Mutating a nanobody against a Bacteroidota acyltransferase

The starting design is a 125-residue nanobody that sits against strands and loops of a Bacteroidota acyltransferase, mainly through CDR2 and CDR3. All structures and binding effects here are a prediction model's estimates, and nothing has been measured.

Target sequence: MPYVMVASGGQFIIGKNFSMHNGIKGNPIGSYNKCTFFVDKGARLTIGDHVGISQAALICHHSITIGNDVKIGGGVRIYDTDFHSLDAAIRAGKDDILHKAKAPVVIGNNAFIGAFSIILKGVTIGQNSIIGAGSVVTRSVPDNQIWAGNPAKFIKEA

Starting nanobody: QVQLVESGGGSVQAGGSLRLSCAASGYTNGIDMMGWFRQAPGKEREGVAALRKAVNEPYYADSVKGRFTVSLDNAKNTVYLQMNSLKPEDTALYYCAAQLMRESAYDLGKGPIYWGQGTQVTVSA

The predicted pose of the binder on its target:
Amino acid sequence: MPYVMVASGGQFIIGKNFSMHNGIKGNPIGSYNKCTFFVDKGARLTIGDHVGISQAALICHHSITIGNDVKIGGGVRIYDTDFHSLDAAIRAGKDDILHKAKAPVVIGNNAFIGAFSIILKGVTIGQNSIIGAGSVVTRSVPDNQIWAGNPAKFIKEA
Amino acid sequence: QVQLVESGGGSVQAGGSLRLSCAASGYTNGIDMMGWFRQAPGKEREGVAALRKAVNEPYYADSVKGRFTVSLDNAKNTVYLQMNSLKPEDTALYYCAAQLMRESAYDLGKGPIYWGQGTQVTVSA
Repeated sequence: MPYVMVASGGQFIIGKNFSMHNGIKGNPIGSYNKCTFFVDKGARLTIGDHVGISQAALICHHSITIGNDVKIGGGVRIYDTDFHSLDAAIRAGKDDILHKAKAPVVIGNNAFIGAFSIILKGVTIGQNSIIGAGSVVTRSVPDNQIWAGNPAKFIKEA
Repeated sequence: QVQLVESGGGSVQAGGSLRLSCAASGYTNGIDMMGWFRQAPGKEREGVAALRKAVNEPYYADSVKGRFTVSLDNAKNTVYLQMNSLKPEDTALYYCAAQLMRESAYDLGKGPIYWGQGTQVTVSA
């Protein structure tokens, strides 16, 4: 069973034919972790049709949109927030949470996110694009491309 | 340079239909959203309909819901606006707009927005 938390006014919507694997028995390529779905107050997490996810964490403080026919490999992390201010003085103070940056994440239709990759706030993965395993995606990826690395960079057309 | 080429405007009687199109070219980053705004004489520019390209998700202003349909041909990067059951209140200069994808997670600004020159839609009683 996954971990699911939806705060007041949050929305978590899943389309048809969703497939999910938790722990080592669910998908031996991933990790022993459960899938985690967190939706903060007023945030919106939307997952389209025919999506498969294994041992991934989707942490939504603004909006995360997963399109149709998306595959998300084991151990993937998708965050639409920095969780904390990037200013050290503000981060040390009582107002830190009020200054955390948030920006929507969009995973386009037919995208494939390789295992153990991290998708950062504000990133859009274009339709049909592929993220190589173990990548950190800090910039949006156009349609029909393969990107990989930390930070992820263009490899070739898909 | 990003260019947006609009077409399909014109004059029509109330109750009629028009179809606008807008083709995007010259972009170096991917496109995040494409859509339509309009501006009537003496009024501020307002959003009409838009579509998030990566997931083909449309958005509509309340004033046009059920009458207008936005769609996208991804291969041509062309957005369309099908306008049915037109009213005199829909008379305006219609602008195509495209917003590029955000360049970096550490750049807090949204992607830049580019505008077309506009195409006139006139609906007579």

Numbering is sequential along each chain, and mutations always refer to the nanobody. In CDR2, Arg52 and Val55 rest against target Val106 and Thr65, Lys53 forms a salt bridge with target Asp143, and Ala54 pairs backbones with target Asn109. In CDR3, Met101 lies across target Thr124, Ser140, Val141 and Pro142, while Glu103 forms a salt bridge with target Arg139. Ala105 and Tyr106 share a patch around target Leu120.

Round 1. With Ala54→Lys/Tyr106→Phe, the modelled interface deteriorates sharply, and no reliable placement emerges. Lysine adds bulk and charge where CDR2 meets the backbone of target Asn109, while phenylalanine removes the hydroxyl from the ring touching target Leu86 and Leu120. Either could be responsible.

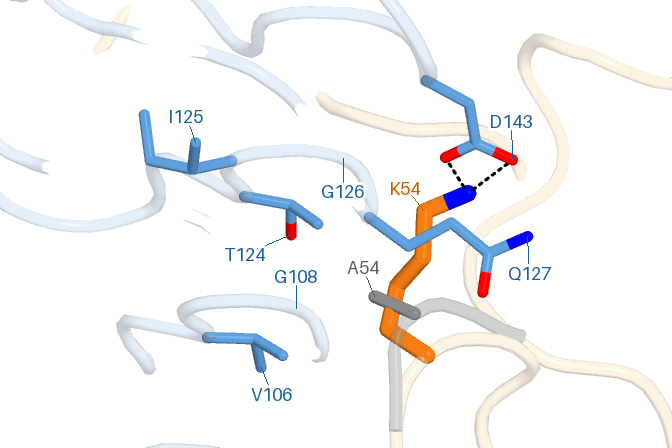
Ala54→Lys near target Val106, Gly108 and Thr124, with the old side chain gray, the new one orange and target residues blue. In every panel, a dashed line is a polar contact in that particular model; the text counts only contacts that most of the models share.

Round 2. Ala105→Ser ranks higher and becomes the current lead. Serine keeps alanine's contacts with target Leu120 and Thr138 and adds hydrogen bonding to target Lys121, including its backbone. A small hydroxyl probably suits this spot because it reaches polar partners without crowding them.

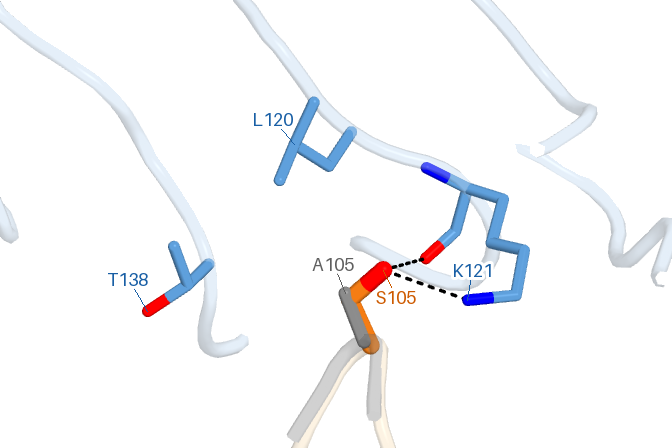
Ala105→Ser beside target Leu120, Lys121 and Thr138.

Round 3. Ala54→Asp ranks far lower, with no dependable pose. Alanine's backbone bond to target Asn109 holds this position close to the surface, plausibly leaving too little room or water for a carboxylate.

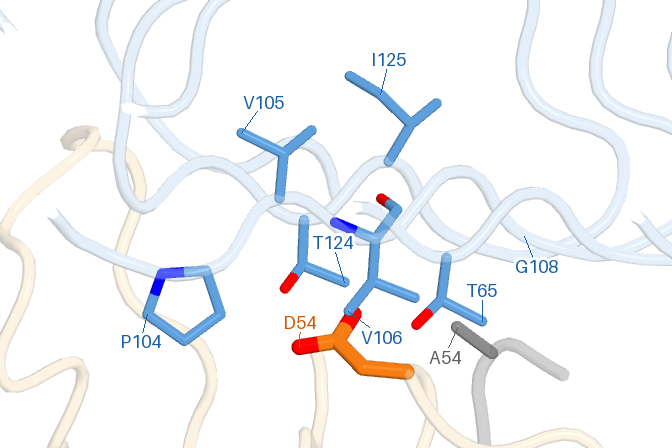
Ala54→Asp, overlaid on the earlier pose, near target Val106, Gly108 and Thr124.

Round 4. Glu103→Lys/Ser105→Pro leaves the ranking essentially unchanged and is not kept. In the current lead, Glu103 only grazes target Arg139 and its neighbours, as does lysine. Proline gives up serine's hydroxyl bonds and backbone pairing with target Thr138. New contacts, from Asn29 to target Asp143 and Val55 to target Val106, may compensate.

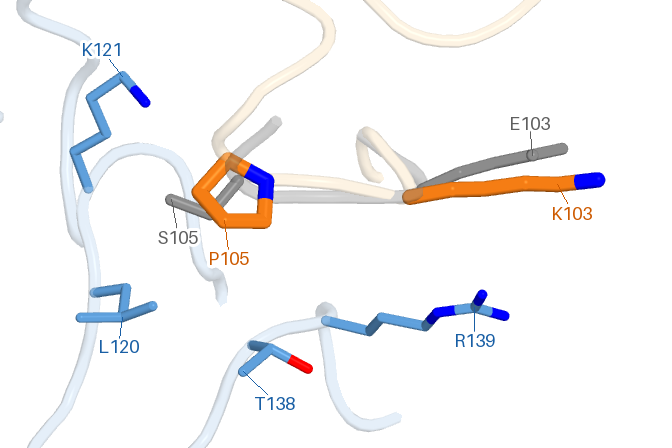
Glu103→Lys/Ser105→Pro near target Leu120, Lys121, Thr138 and Arg139.

Round 5. The modelled interface improves with Asn56→His/Leu108→Tyr, and both are carried forward. In CDR2, histidine hydrogen-bonds to target Gln127, which asparagine only brushes. In CDR3, tyrosine trades leucine's contact with target Lys121 for target Leu86 and Ala101. Asn29 also pairs backbones with target Asp143, while Ser105 packs less against Lys121. The credit cannot be divided between the mutations.

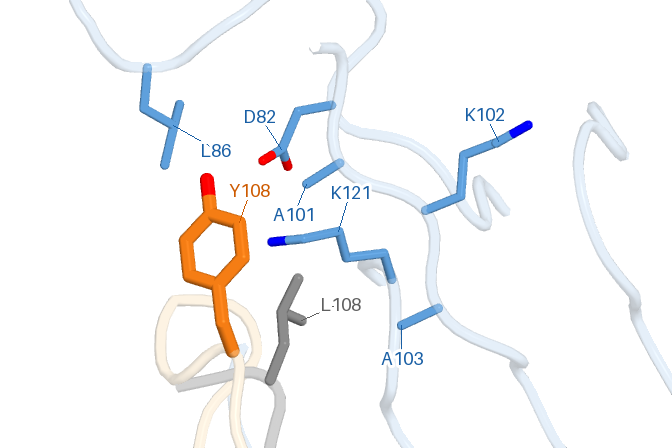
Leu108→Tyr among target Leu86, Ala101 and Lys121.

Round 6. Glu103→Asp ranks much lower. Glu103 forms a salt bridge with target Arg139 in the current lead, and aspartate preserves it. However, Asn29 loses target Asp143 and Tyr106 loses target Leu86. The shorter side chain may shift the pose in this particular design, though its own contacts don't explain the drop.

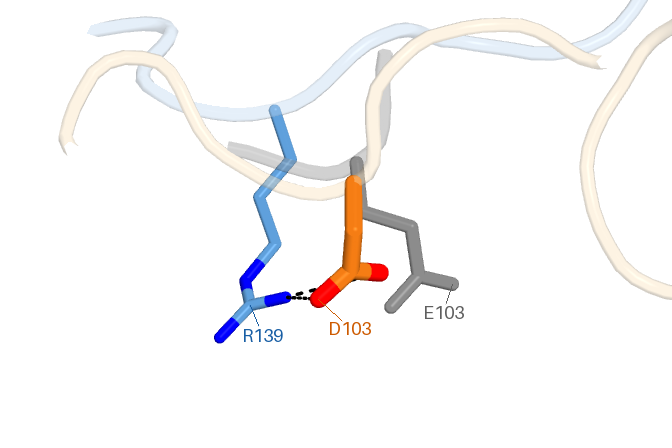
Glu103→Asp beside target Arg139.

Round 7. With Val55→Ile/Glu103→Gln, the modelled interface deteriorates markedly. Isoleucine touches target Gly108 instead of Thr65 and Gly67, and neutral glutamine keeps only a backbone hydrogen bond to target Arg139. Asn29 also loses target Asp143, and Ser105 bonds less to target Lys121. Both loops change, so the cause is unresolved.

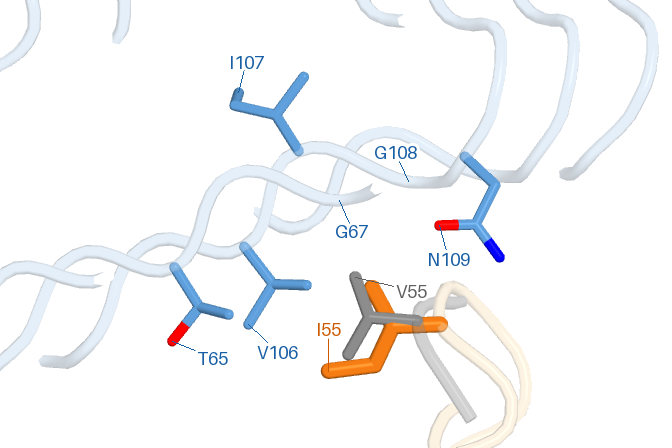
Val55→Ile near target Thr65, Gly67 and Gly108.

Round 8. Arg52→Met ranks far lower, and the model cannot settle on a pose. Methionine might seem suited to replacing arginine against hydrophobic target Val106, so that contact alone doesn't explain the result. Arginine's charged tip may matter, perhaps in shaping CDR2.

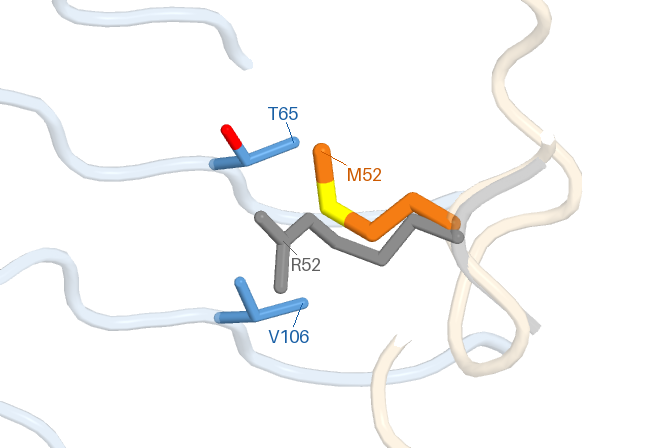
Arg52→Met near target Thr65 and Val106.

Round 9. Tyr27→Lys/Val55→Leu sends the design much lower in the ranking. In CDR1, tyrosine's faint contact with target Pro142 disappears. Leucine keeps target Thr65 and reaches Val106 and Asn109, but gives up Gly67. Asn29 and His56 lose their bonds to target Asp143 and Gln127, suggesting a shifted pose that either mutation could cause.

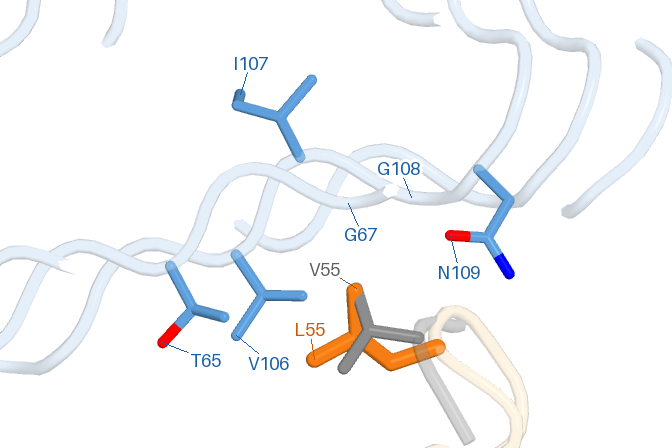
Val55→Leu among target Thr65, Gly67, Val106 and Asn109.

Round 10. The modelled interface deteriorates severely under Ala54→Ser/Val55→Lys, leaving no trustworthy pose. Serine adds polarity beside the backbone bond to target Asn109, and lysine puts a long, charged chain where valine fits against target Thr65 and Gly67. Their effects cannot be separated.

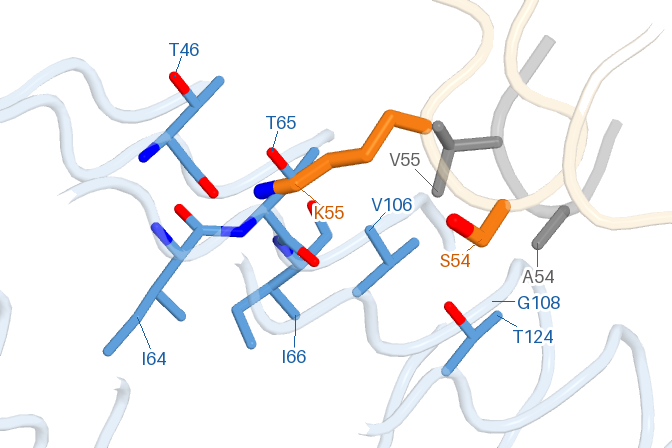
Ala54→Ser/Val55→Lys, overlaid on the earlier pose, near target Thr65, Val106 and Gly108.

Round 11. Val55→Ala also ranks far lower, without a reliable placement. Removing valine's branches probably leaves too little side chain to fill the space against target Thr65 and Gly67.

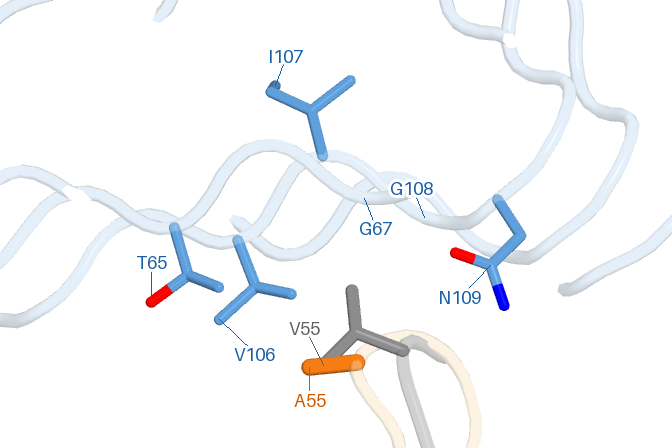
Val55→Ala, overlaid on the earlier pose, near target Thr65 and Gly67.

Round 12. For Arg52→Ser, the ranking is much lower and the pose is again uncertain. Serine is probably too short to reach target Val106. Taken with methionine's result, this suggests that arginine supplies more than length or polarity alone.

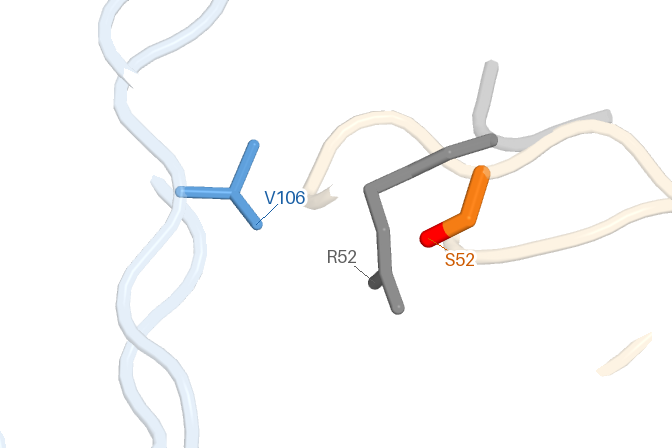
Arg52→Ser, overlaid on the earlier pose, near target Val106.

Round 13. Ala54→Leu/Tyr106→Gln ranks far lower, with no convincing pose. Leucine may crowd the backbone pairing with target Asn109, and glutamine removes the aromatic face from target Leu86 and Leu120. Every replacement tried for Ala54 is larger, which fits a tight space, but only aspartate is tested alone.

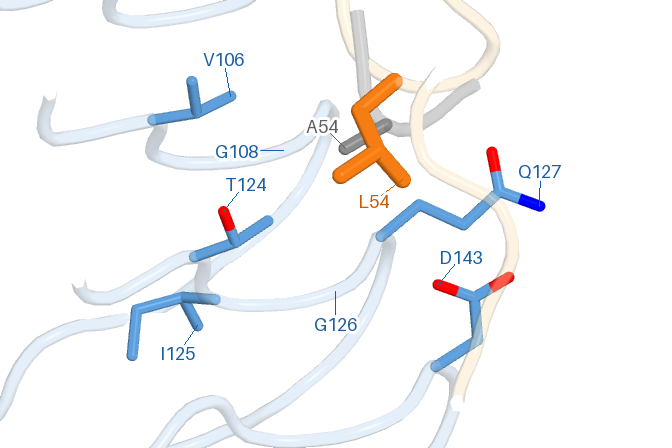
Ala54→Leu near target Val106, Gly108 and Thr124.

Round 14. Val55→Asn makes the modelled interface deteriorate steeply. Asparagine only skims target Thr65, Gly67 and Asn109, and His56 loses its bond to target Gln127. Since asparagine is close to valine in size, nonpolar character and shape both seem to matter.

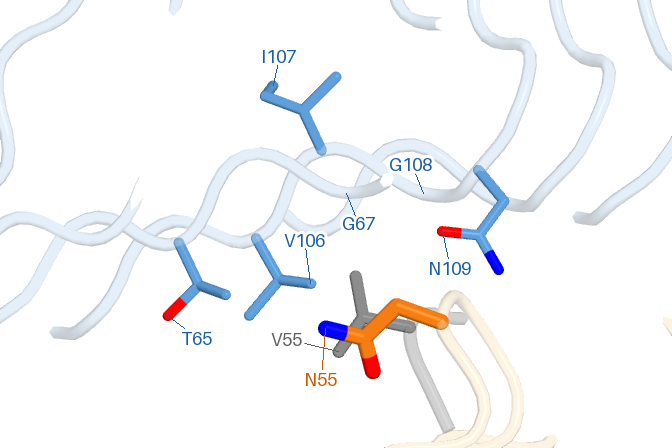
Val55→Asn near target Thr65, Gly67 and Asn109.

Round 15. Gly30→Ser/Tyr108→Leu ranks higher and becomes the current lead. Restored leucine leaves target Leu86 and Ala101 for Lys121, whose long aliphatic chain suits it, and Ser105 again nestles against that lysine. Ser30, like glycine, only grazes target Pro142, though it may stiffen CDR1. Neither mutation is isolated, but tyrosine is evidently dispensable here.

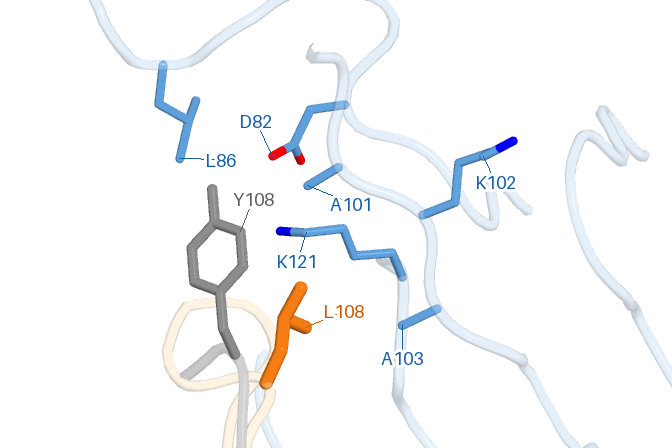
Tyr108→Leu among target Leu86, Ala101 and Lys121.

Round 16. Glu103→Asp, tried on this new background, ranks about level and is not kept. Both acids form the salt bridge with target Arg139 and pair backbones with target Ser140, and Leu108 gains contact with target Ala103. The contrast with round 6 suggests that tolerance for the shorter acid depends on the surrounding design.

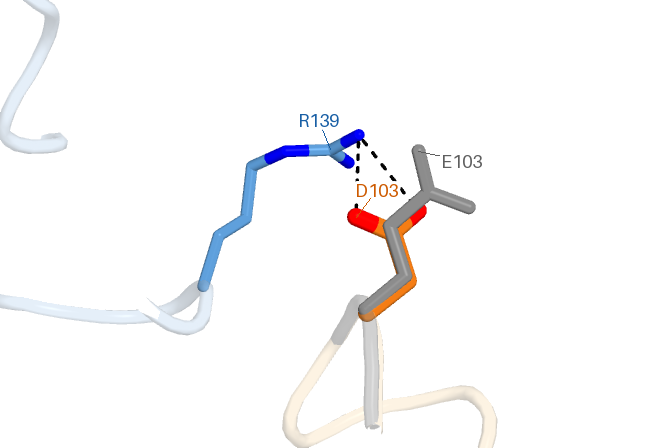
Glu103→Asp next to target Arg139.

Round 17. With Ser30→Ala, the modelled interface holds steady, so serine stays. Alanine sits more closely against target Pro142, and Asn29 now touches it too. The extra contact brings no evident gain, and serine's hydroxyl appears unnecessary.

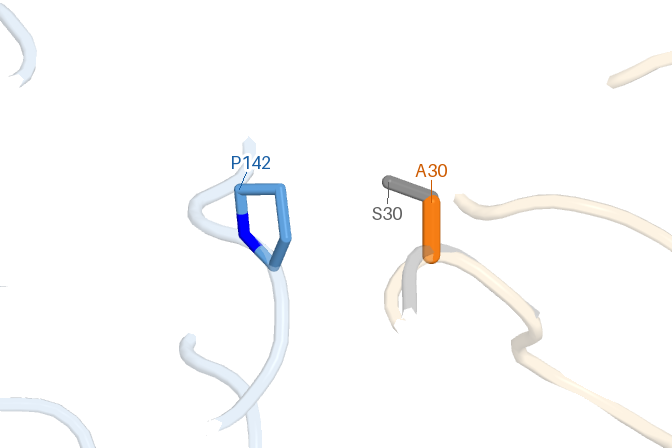
Ser30→Ala beside target Pro142.

The best design is the one from round 15, carrying Gly30→Ser/Asn56→His/Ala105→Ser. It ranks far higher than the start, and its interface is predicted with confidence.

Final nanobody: QVQLVESGGGSVQAGGSLRLSCAASGYTNSIDMMGWFRQAPGKEREGVAALRKAVHEPYYADSVKGRFTVSLDNAKNTVYLQMNSLKPEDTALYYCAAQLMRESSYDLGKGPIYWGQGTQVTVSA

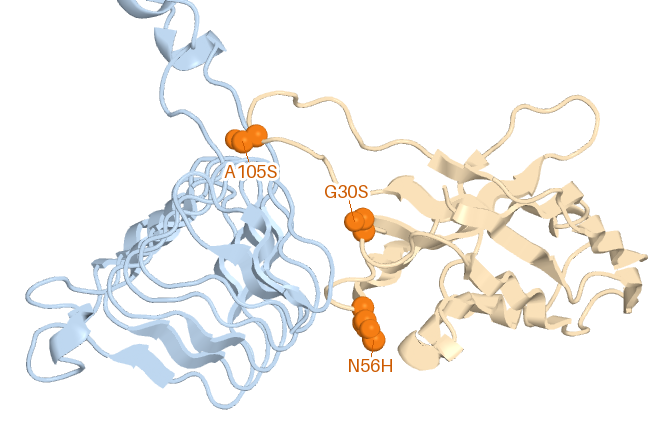
The final complex, with the target pale blue, the nanobody pale orange and side chains that differ from the start as orange spheres.

In CDR2, the predictions favor keeping Arg52 against target Val106, a small alanine at 54 beside target Asn109, and compact, nonpolar Val55 against target Thr65 and Gly67. Every variant altering these positions ranks far lower, so they argue against replacing the arginine, adding bulk or charge at 54, or making 55 smaller or polar. Larger residues at 55 also fare poorly, though only in paired mutations. His56 offers a hydrogen bond to target Gln127, which Lys53 and framework Asn74 also engage, while Lys53 and Asn29 hold target Asp143.

In CDR3, the predictions favor a small hydroxyl at 105 for target Lys121, the only gain traced to a single mutation, with Leu108 alongside. An acid at 103 complements target Arg139, and glutamate is the safer choice across backgrounds, although the neutral result with lysine leaves the need for that charge uncertain. Tyr106 is worth keeping against target Leu86 and Leu120, but is never tested alone. Met101 and Arg102 remain untested contacts around target Ser140. In CDR1, serine and alanine serve about equally at 30 beside target Pro142.